Mutating a minibinder against a DUF7907 protein

The starting design was an 86-residue minibinder that sat against a patch of strands and loops on a DUF7907 domain-containing protein from Hypoxylaceae. All structures and binding outcomes here are predictions, with no measurements behind them.

Target sequence, possibly one domain of the protein: MYAILTTALAFASAAVATPALKERQESKFRLQATGKLAAWALINAHADAGRNVIQIQRPSVYQSDVTYLDGTELYFDLGTTVPWGVQMPDVPAGDVGQVFSQPGQKSPGFELDAQNLLAFNSNIEGFWACPVNDTFELFYGLNASQDNLPSDECLQIQLQASTV

Starting binder: MEIPVFKPKGKDYRVVEFGDDIKVYEVYKKNNSWNVYIKEFGPKAQKKSKKEKLEIAKIAYEMVMGKPVKEVELKKEGDKYLIVPR

Folding the sequences together gives this model.
């Protein structure tokens, strides 16, 4: 029963395609946290000239900023003329750094996996929501040591894409 | 337009890399807000209309602030232009 309805929705709804074709048709998405912060919205917050931090905020108050992939670079469409690319920290495994958005092309290596989780360099793990100034901000580190996290209260998350 | 690299050049200000649209671009934090100046337009922009220069200034302001603005004005302050958002 499901298969006929799912197949009809997947194939008969004119826009249904293989995962790769679906990704091309649904190029824009919103990112939400998983885990203990399930459905919490990823949004830009101004931190410095030419640099936003990425906050993880309650979905009852905030809607995620729009994102898209261009090749393997992840961009925020903030309504600015130049889109803001996601800059990943340049740290070895075990270390942790903050994730920023900045104008123009930044880190390559992003893709969505088959479950629409955001991967960086083929890893869906390594994203952290860390408390900073009474909100959560996005950090990255594969196999991060607890001593290298900015807080004992950092929460490991994945990033789920949903179509707009 | 070239993407600026914002590096500290004092406690609360940045001078960005030069480009073909904006050659000298000064950014100061005053009164808990960023003030964005064009000190010198680049060679591509110098020949453009007022409307086109305002578009360049709008883009430059957005690249500092990370949020859209609808339009901007330029206010001459000595030898440079303050970008004023609307």
């Amino acid at each position: 029963m499901y298969a006929i309805l799912t197949t009809a929705l997947a194939f008969a709804s004119a826009a249904v395609a293989t995962p790769a074709l679906k990704e091309r048709q649904e190029s824009k998405f919103r990112l939400q946290a998983t885990g203990k912060l399930a459905a919490w919205a990823l949004i830009n917050a101004h931190a410095d000239a030419g640099r936003n931090v990425i906050q993880i905020q309650r979905p009852s108050v905030y809607q995620s900023d729009v994102t898209y992939l261009d090749g393997t670079e992840l961009y925020f469409d903030l309504g600015t003329t130049v889109p803001w690319g996601v800059q990943m920290p340049d740290v070895p495994a075990g270390d942790v750094g903050q994730v920023f958005s900045q104008p123009g092309q930044k880190s390559p290596g992003f893709e969505l996996d088959a479950q629409n989780l955001l991967a960086f360099n083929s890893n869906i793990e390594g994203f952290w929501a860390c408390p900073v100034n009474d909100t959560f901000e996005l950090f990255y580190g594969l196999n991060a040591s607890q001593d290298n996290l900015p807080s004992d209260e950092c929460l490991q998350i994945q990033l789920q894409a949903s179509t707009v | 337009m070239e993407i600026p690299v914002f590096k500290p050049k004092g406690k609360d200000y940045r001078v960005v890399e030069f480009g073909d649209d904006i050659k000298v671009y000064e950014v100061y934090k005053k009164n808990n807000s960023w003030n964005v100046y064009i000190k010198e337009f680049g060679p591509k922009a110098q020949k453009k209309s007022k409307k086109e220069k305002l578009e360049i200034a709008k883009i430059a302001y957005e690249m500092v602030m990370g949020k859209p603005v609808k339009e901007v004005e330029l206010k001459k302050e000595g030898d440079k232009y303050l970008i004023v958002p609307r």

The binder's second helix ran across the site. Its Ile59 and Glu62 met target Thr81, Met63 lay on target Val82 and Pro103, and the backbones of Val64 and Met65 hydrogen-bonded to target Gly50 and His46, respectively. Binder Phe6, Arg14, Val27 and Trp34 gathered around the target's His46 to Gly50 stretch, while binder Ile3 and Pro68 touched neighboring target loops.

The first design carried F6M+M65I, which, per the model, probably lowered affinity. Met6 still touched target Ala49 and Gly50, as the phenylalanine had. Ile65 kept the backbone hydrogen bond to target His46 but lost methionine's packing against it. A shorter, branched side chain may reach the histidine poorly, although either mutation could have been responsible.

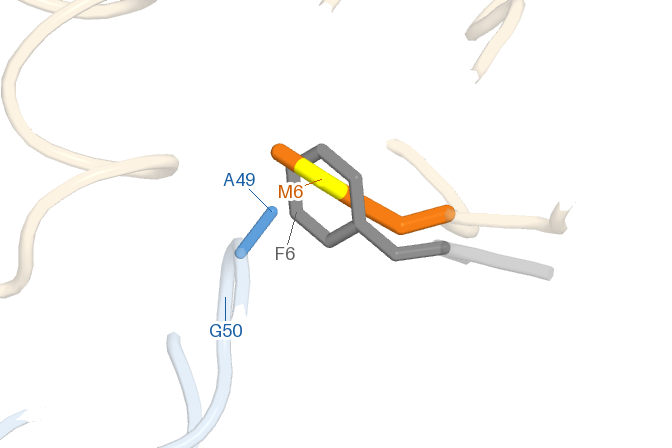
F6M beside target Ala49 and Gly50, with the old side chain gray, the new one orange and target residues blue. Throughout, dashed lines are the polar contacts of just the one model drawn; a bond that most other predictions lack is treated as absent in the text.

With W34K+M65K, predicted binding dropped. Trp34 had hydrogen-bonded to target His46 and rested against both it and Asp48, whereas Lys34 found no lasting partner. Lys65 preserved methionine's contacts, so the missing indole is the likelier cause, though the pair does not isolate it.

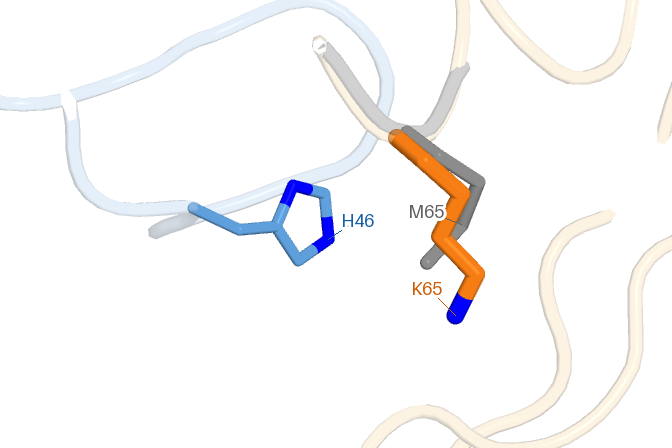
M65K beside target His46.

R14N was evaluated next, and the binder was predicted to bind more weakly than the working design, still the starting sequence. Arg14 had formed a salt bridge with target Asp48. Asparagine, short and neutral, made no stable contact, so that interaction apparently went unreplaced.

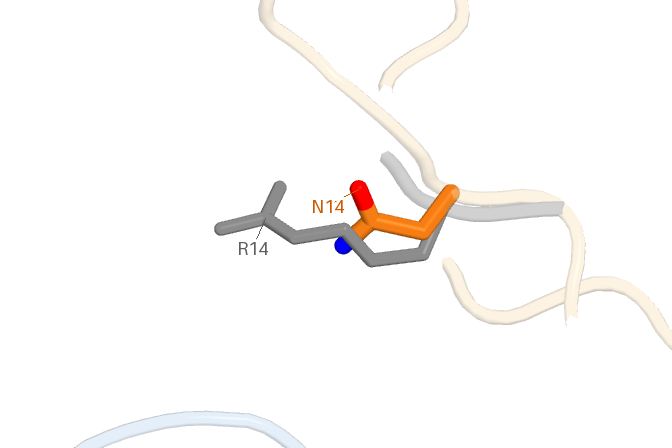
R14N, with the old binder laid onto the new pose and no target residue near enough to draw.

The I59E+V64F variant probably bound far less strongly, by the model's estimate, and could not be placed reliably on the target. Ile59 had leaned on target Thr81, and Val64 on target Ala49. A charge at the first contact could be costly, as could a large ring where the two backbones meet, but the effects cannot be separated.

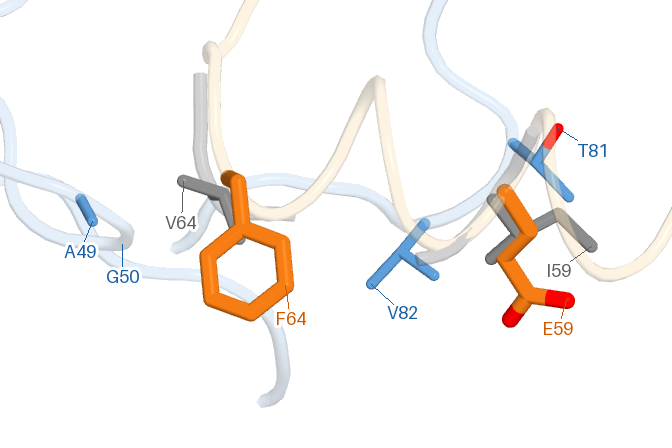
I59E+V64F with target Ala49, Gly50, Thr81 and Val82.

Per the model, I3S probably left affinity about unchanged, and it was not kept. Ile3 had packed against target Pro103 and Gly104. Serine instead hydrogen-bonded to target Lys106 and the backbone of Gln105, while binder Met1 and Pro4 took over the vacated contacts. The binder's N-terminus seemed adaptable enough to compensate.

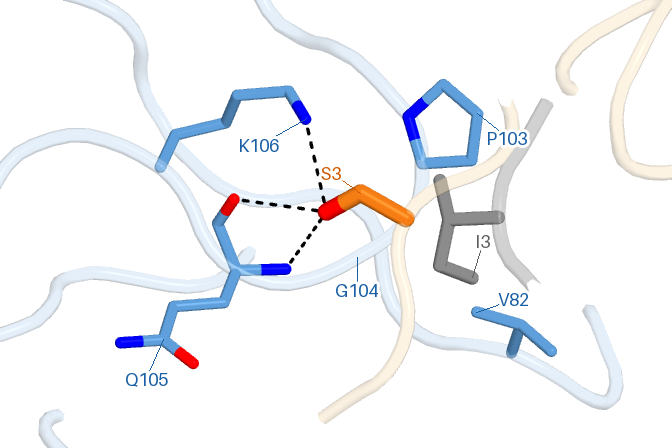
I3S with target Val82, Pro103, Gly104, Gln105 and Lys106.

Given E62K+G66D, computed binding fell steeply, and no dependable pose emerged. Glu62 had rested on target Thr80 and hydrogen-bonded to both the backbone and side chain of Thr81, and a lysine side chain cannot accept such bonds. Gly66, just past the helix, had only grazed target His46, Asn52, Leu78, Thr80 and Trp84, so aspartate may have put a charge in a confined space. Either change might have sufficed.

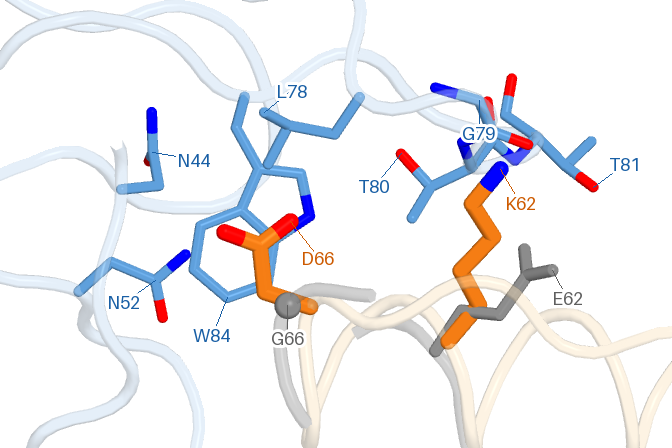
E62K+G66D laid onto the earlier design's pose, with target residues including Asn52, Thr80, Thr81 and Trp84.

G66Y was evaluated alone and was predicted to bind far more weakly than the working design. The model found no convincing placement for it. Glycine's faint contacts with so many target residues probably reflected an enclosed spot, with too little room for an aromatic ring.

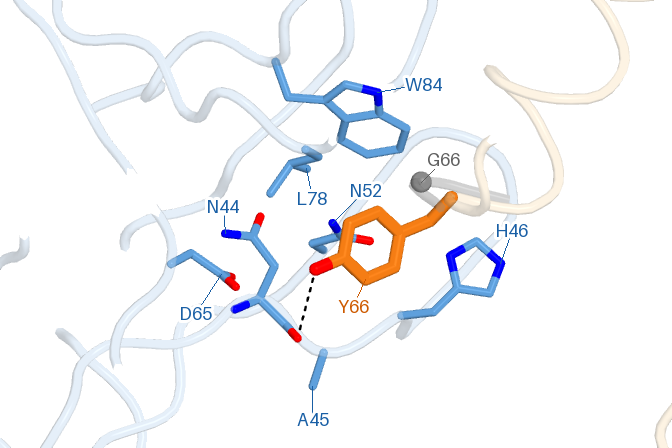
G66Y among target residues including His46, Asn52, Leu78 and Trp84.

The V64A variant was expected to bind more strongly, and it became the working design. Alanine gave up valine's packing against target Ala49 but retained the backbone hydrogen bond with Gly50, and binder Arg14 now touched that same target Ala49. Trimming the side chain may have let the surfaces settle together, and alanine also suits a helix better than valine does.

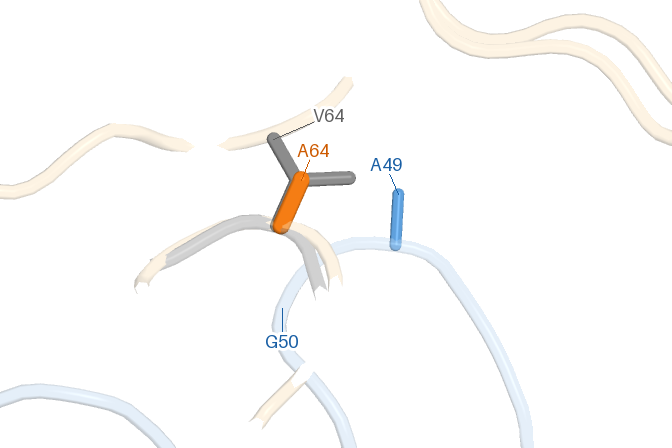
V64A beside target Ala49 and Gly50.

On that background, the model indicated that G66N probably lowered affinity a great deal. In the working design, the Gly66 backbone hydrogen-bonded to target Asn52. Asparagine bonded to target His46 and Asn52 and to the backbones of Asp48, Gly50 and Arg51, and its packing extended to Trp84. Meanwhile, binder Met65 lost its packing on target His46, and binder Pro68 left target Leu78. The new bonds perhaps could not repay the cost of burying an amide and disturbing its neighbors. Glycine may also allow a backbone turn that other residues resist.

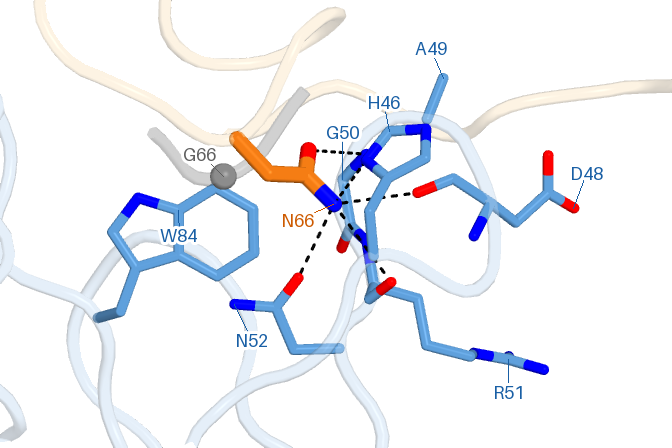
G66N with target His46, Asp48 through Asn52, and Trp84.

Predicted binding dropped sharply with E62P, leaving no trustworthy pose. Proline cannot reproduce glutamate's hydrogen bonds to target Thr81, and it tends to distort helices, so the damage may have spread along the binding helix.

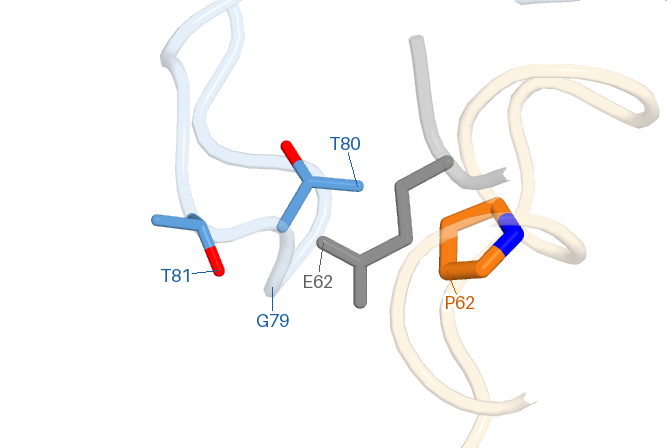
E62P beside target Gly79, Thr80 and Thr81.

M65E, when evaluated, gave weaker modelled binding than the working design. Like isoleucine earlier, glutamate held the backbone hydrogen bond to target His46 without packing against it. The bond from binder Gly66 to target Asn52 also disappeared. Methionine's long, nonpolar side chain probably helped seat this end of the helix.

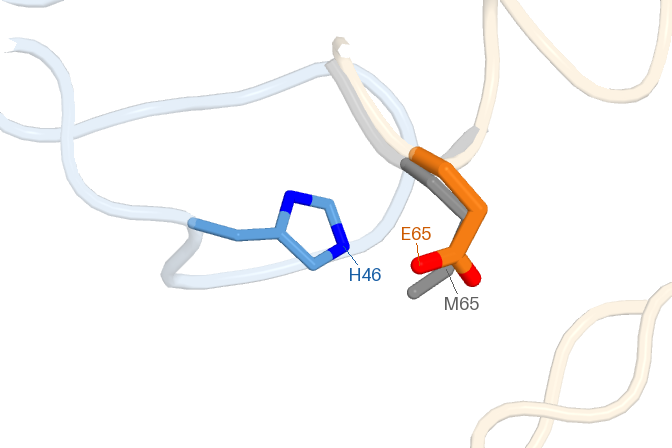
M65E beside target His46.

The M63R variant was predicted to bind much less strongly, and its position on the target was uncertain. Met63 had lain across target Val82 and Pro103, a nonpolar surface that presumably offered little compensation for stripping water from a charged guanidinium group.

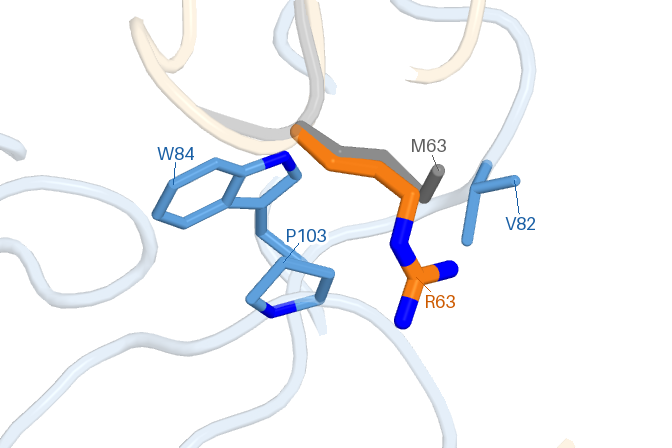
M63R with target Val82, Trp84 and Pro103.

Per the model, M63Q probably reduced affinity, though less severely than arginine. Glutamine, close to methionine in size, still reached target Pro103 but lost Val82. Together, the two substitutions suggested that this site prefers a hydrophobic side chain and tolerates a neutral polar one better than a larger, charged one.

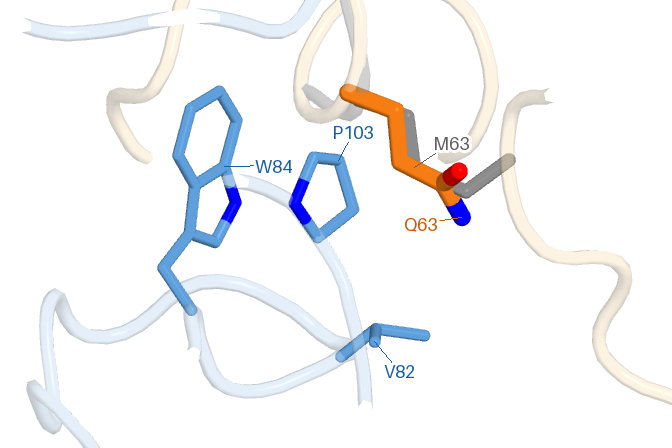
M63Q with target Val82, Trp84 and Pro103.

With V16A+V24L, predicted binding rose, and both mutations joined V64A in the working design. These positions lie in the binder's second and third strands, and neither had a persistent target contact before or after. Binder Met1 gained a contact with target Val82, but that hardly explains the result. Repacking within the binder is plausible, and neither mutation can be credited alone.

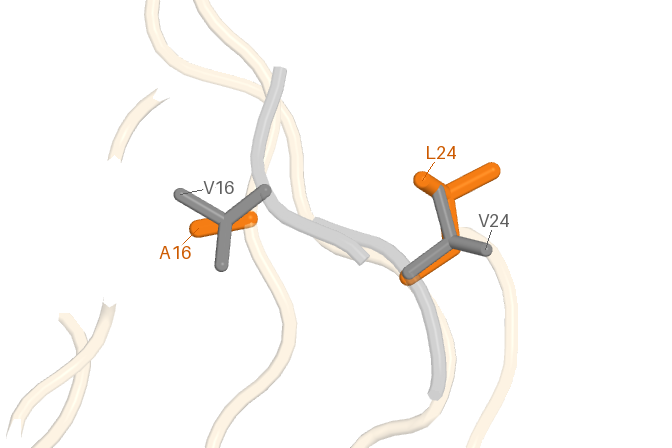
V16A+V24L, with no target residue close enough to draw.

R14W was then evaluated, and in the model it bound about as strongly as the working design, so arginine stayed. Tryptophan replaced the salt bridge to target Asp48 with packing against that residue and kept the contact with Ala49. Set beside R14N, this suggested that reaching the target mattered more here than carrying a positive charge.

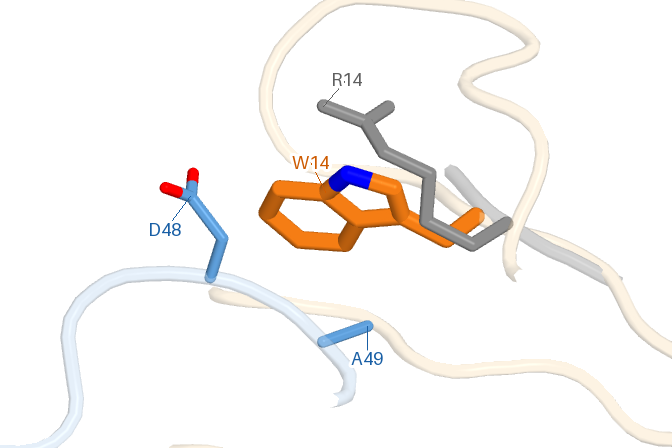
R14W beside target Asp48 and Ala49.

The K30E variant was expected to bind about equally well and was not carried forward. Neither lysine nor glutamate at this third-strand position engaged the target consistently, which probably explains why reversing the charge mattered so little.

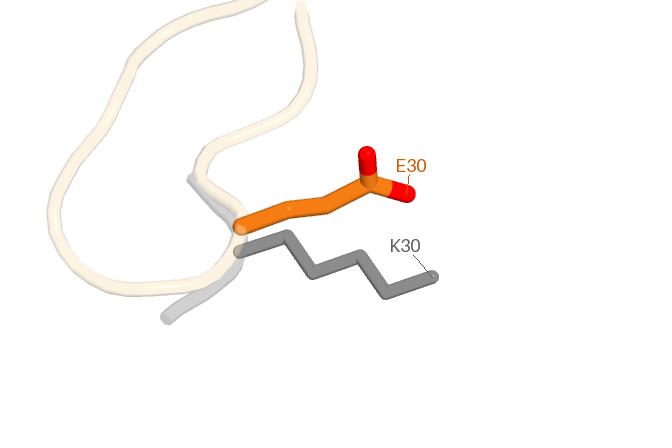
K30E, with no target residue within drawing distance.

According to the model, F6L probably lowered affinity substantially. Phe6 had covered target Ala49 and Gly50, whereas leucine touched only Ala49, and binder Gly66 lost its hydrogen bond to target Asn52. A flat ring may lie especially well over glycine's exposed backbone. Methionine had reached both target residues in the earlier double mutant, whose loss was milder, so coverage seemed to matter beyond hydrophobicity alone.

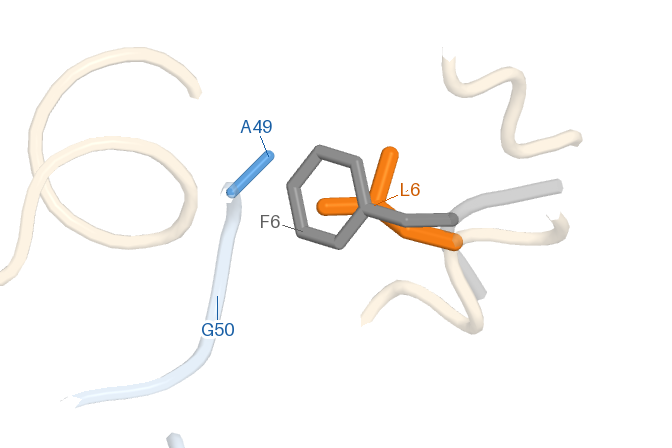
F6L beside target Ala49 and Gly50.

The best design overall was V16A+V24L+V64A, which had a confidently modelled interface and was predicted to bind far better than the start.

Final binder: MEIPVFKPKGKDYRVAEFGDDIKLYEVYKKNNSWNVYIKEFGPKAQKKSKKEKLEIAKIAYEMAMGKPVKEVELKKEGDKYLIVPR

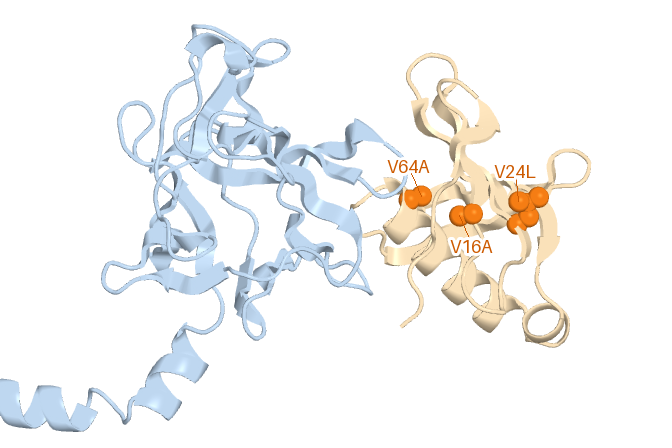
The final complex, with the target pale blue, the binder pale orange and side chains that differ from the start as orange spheres.

For this target, the predictions favor a binder whose helix end fits closely against target Gly50 and Asn52 through backbone hydrogen bonds, with a small alanine at binder position 64 and glycine at 66. Around that, they favor methionine at 63 for target Val82, methionine at 65 for target His46, and a hydrogen-bonding glutamate at 62 for target Thr81. The target's Asp48 to Gly50 stretch appears to want broad cover, from phenylalanine at binder position 6 and a large side chain, arginine or tryptophan, at 14. Binder Trp34 and Ile59 look worth retaining, although each was changed only in a pair. The predictions argue against side chains at 66, proline at 62, polar replacements for the two helix methionines and, less certainly, bulk at 64. Binder positions 3 and 30 each tolerated a substitution, and the pairing of Ala16 with Leu24 suggests that residues outside the contact surface can also improve the predicted fit.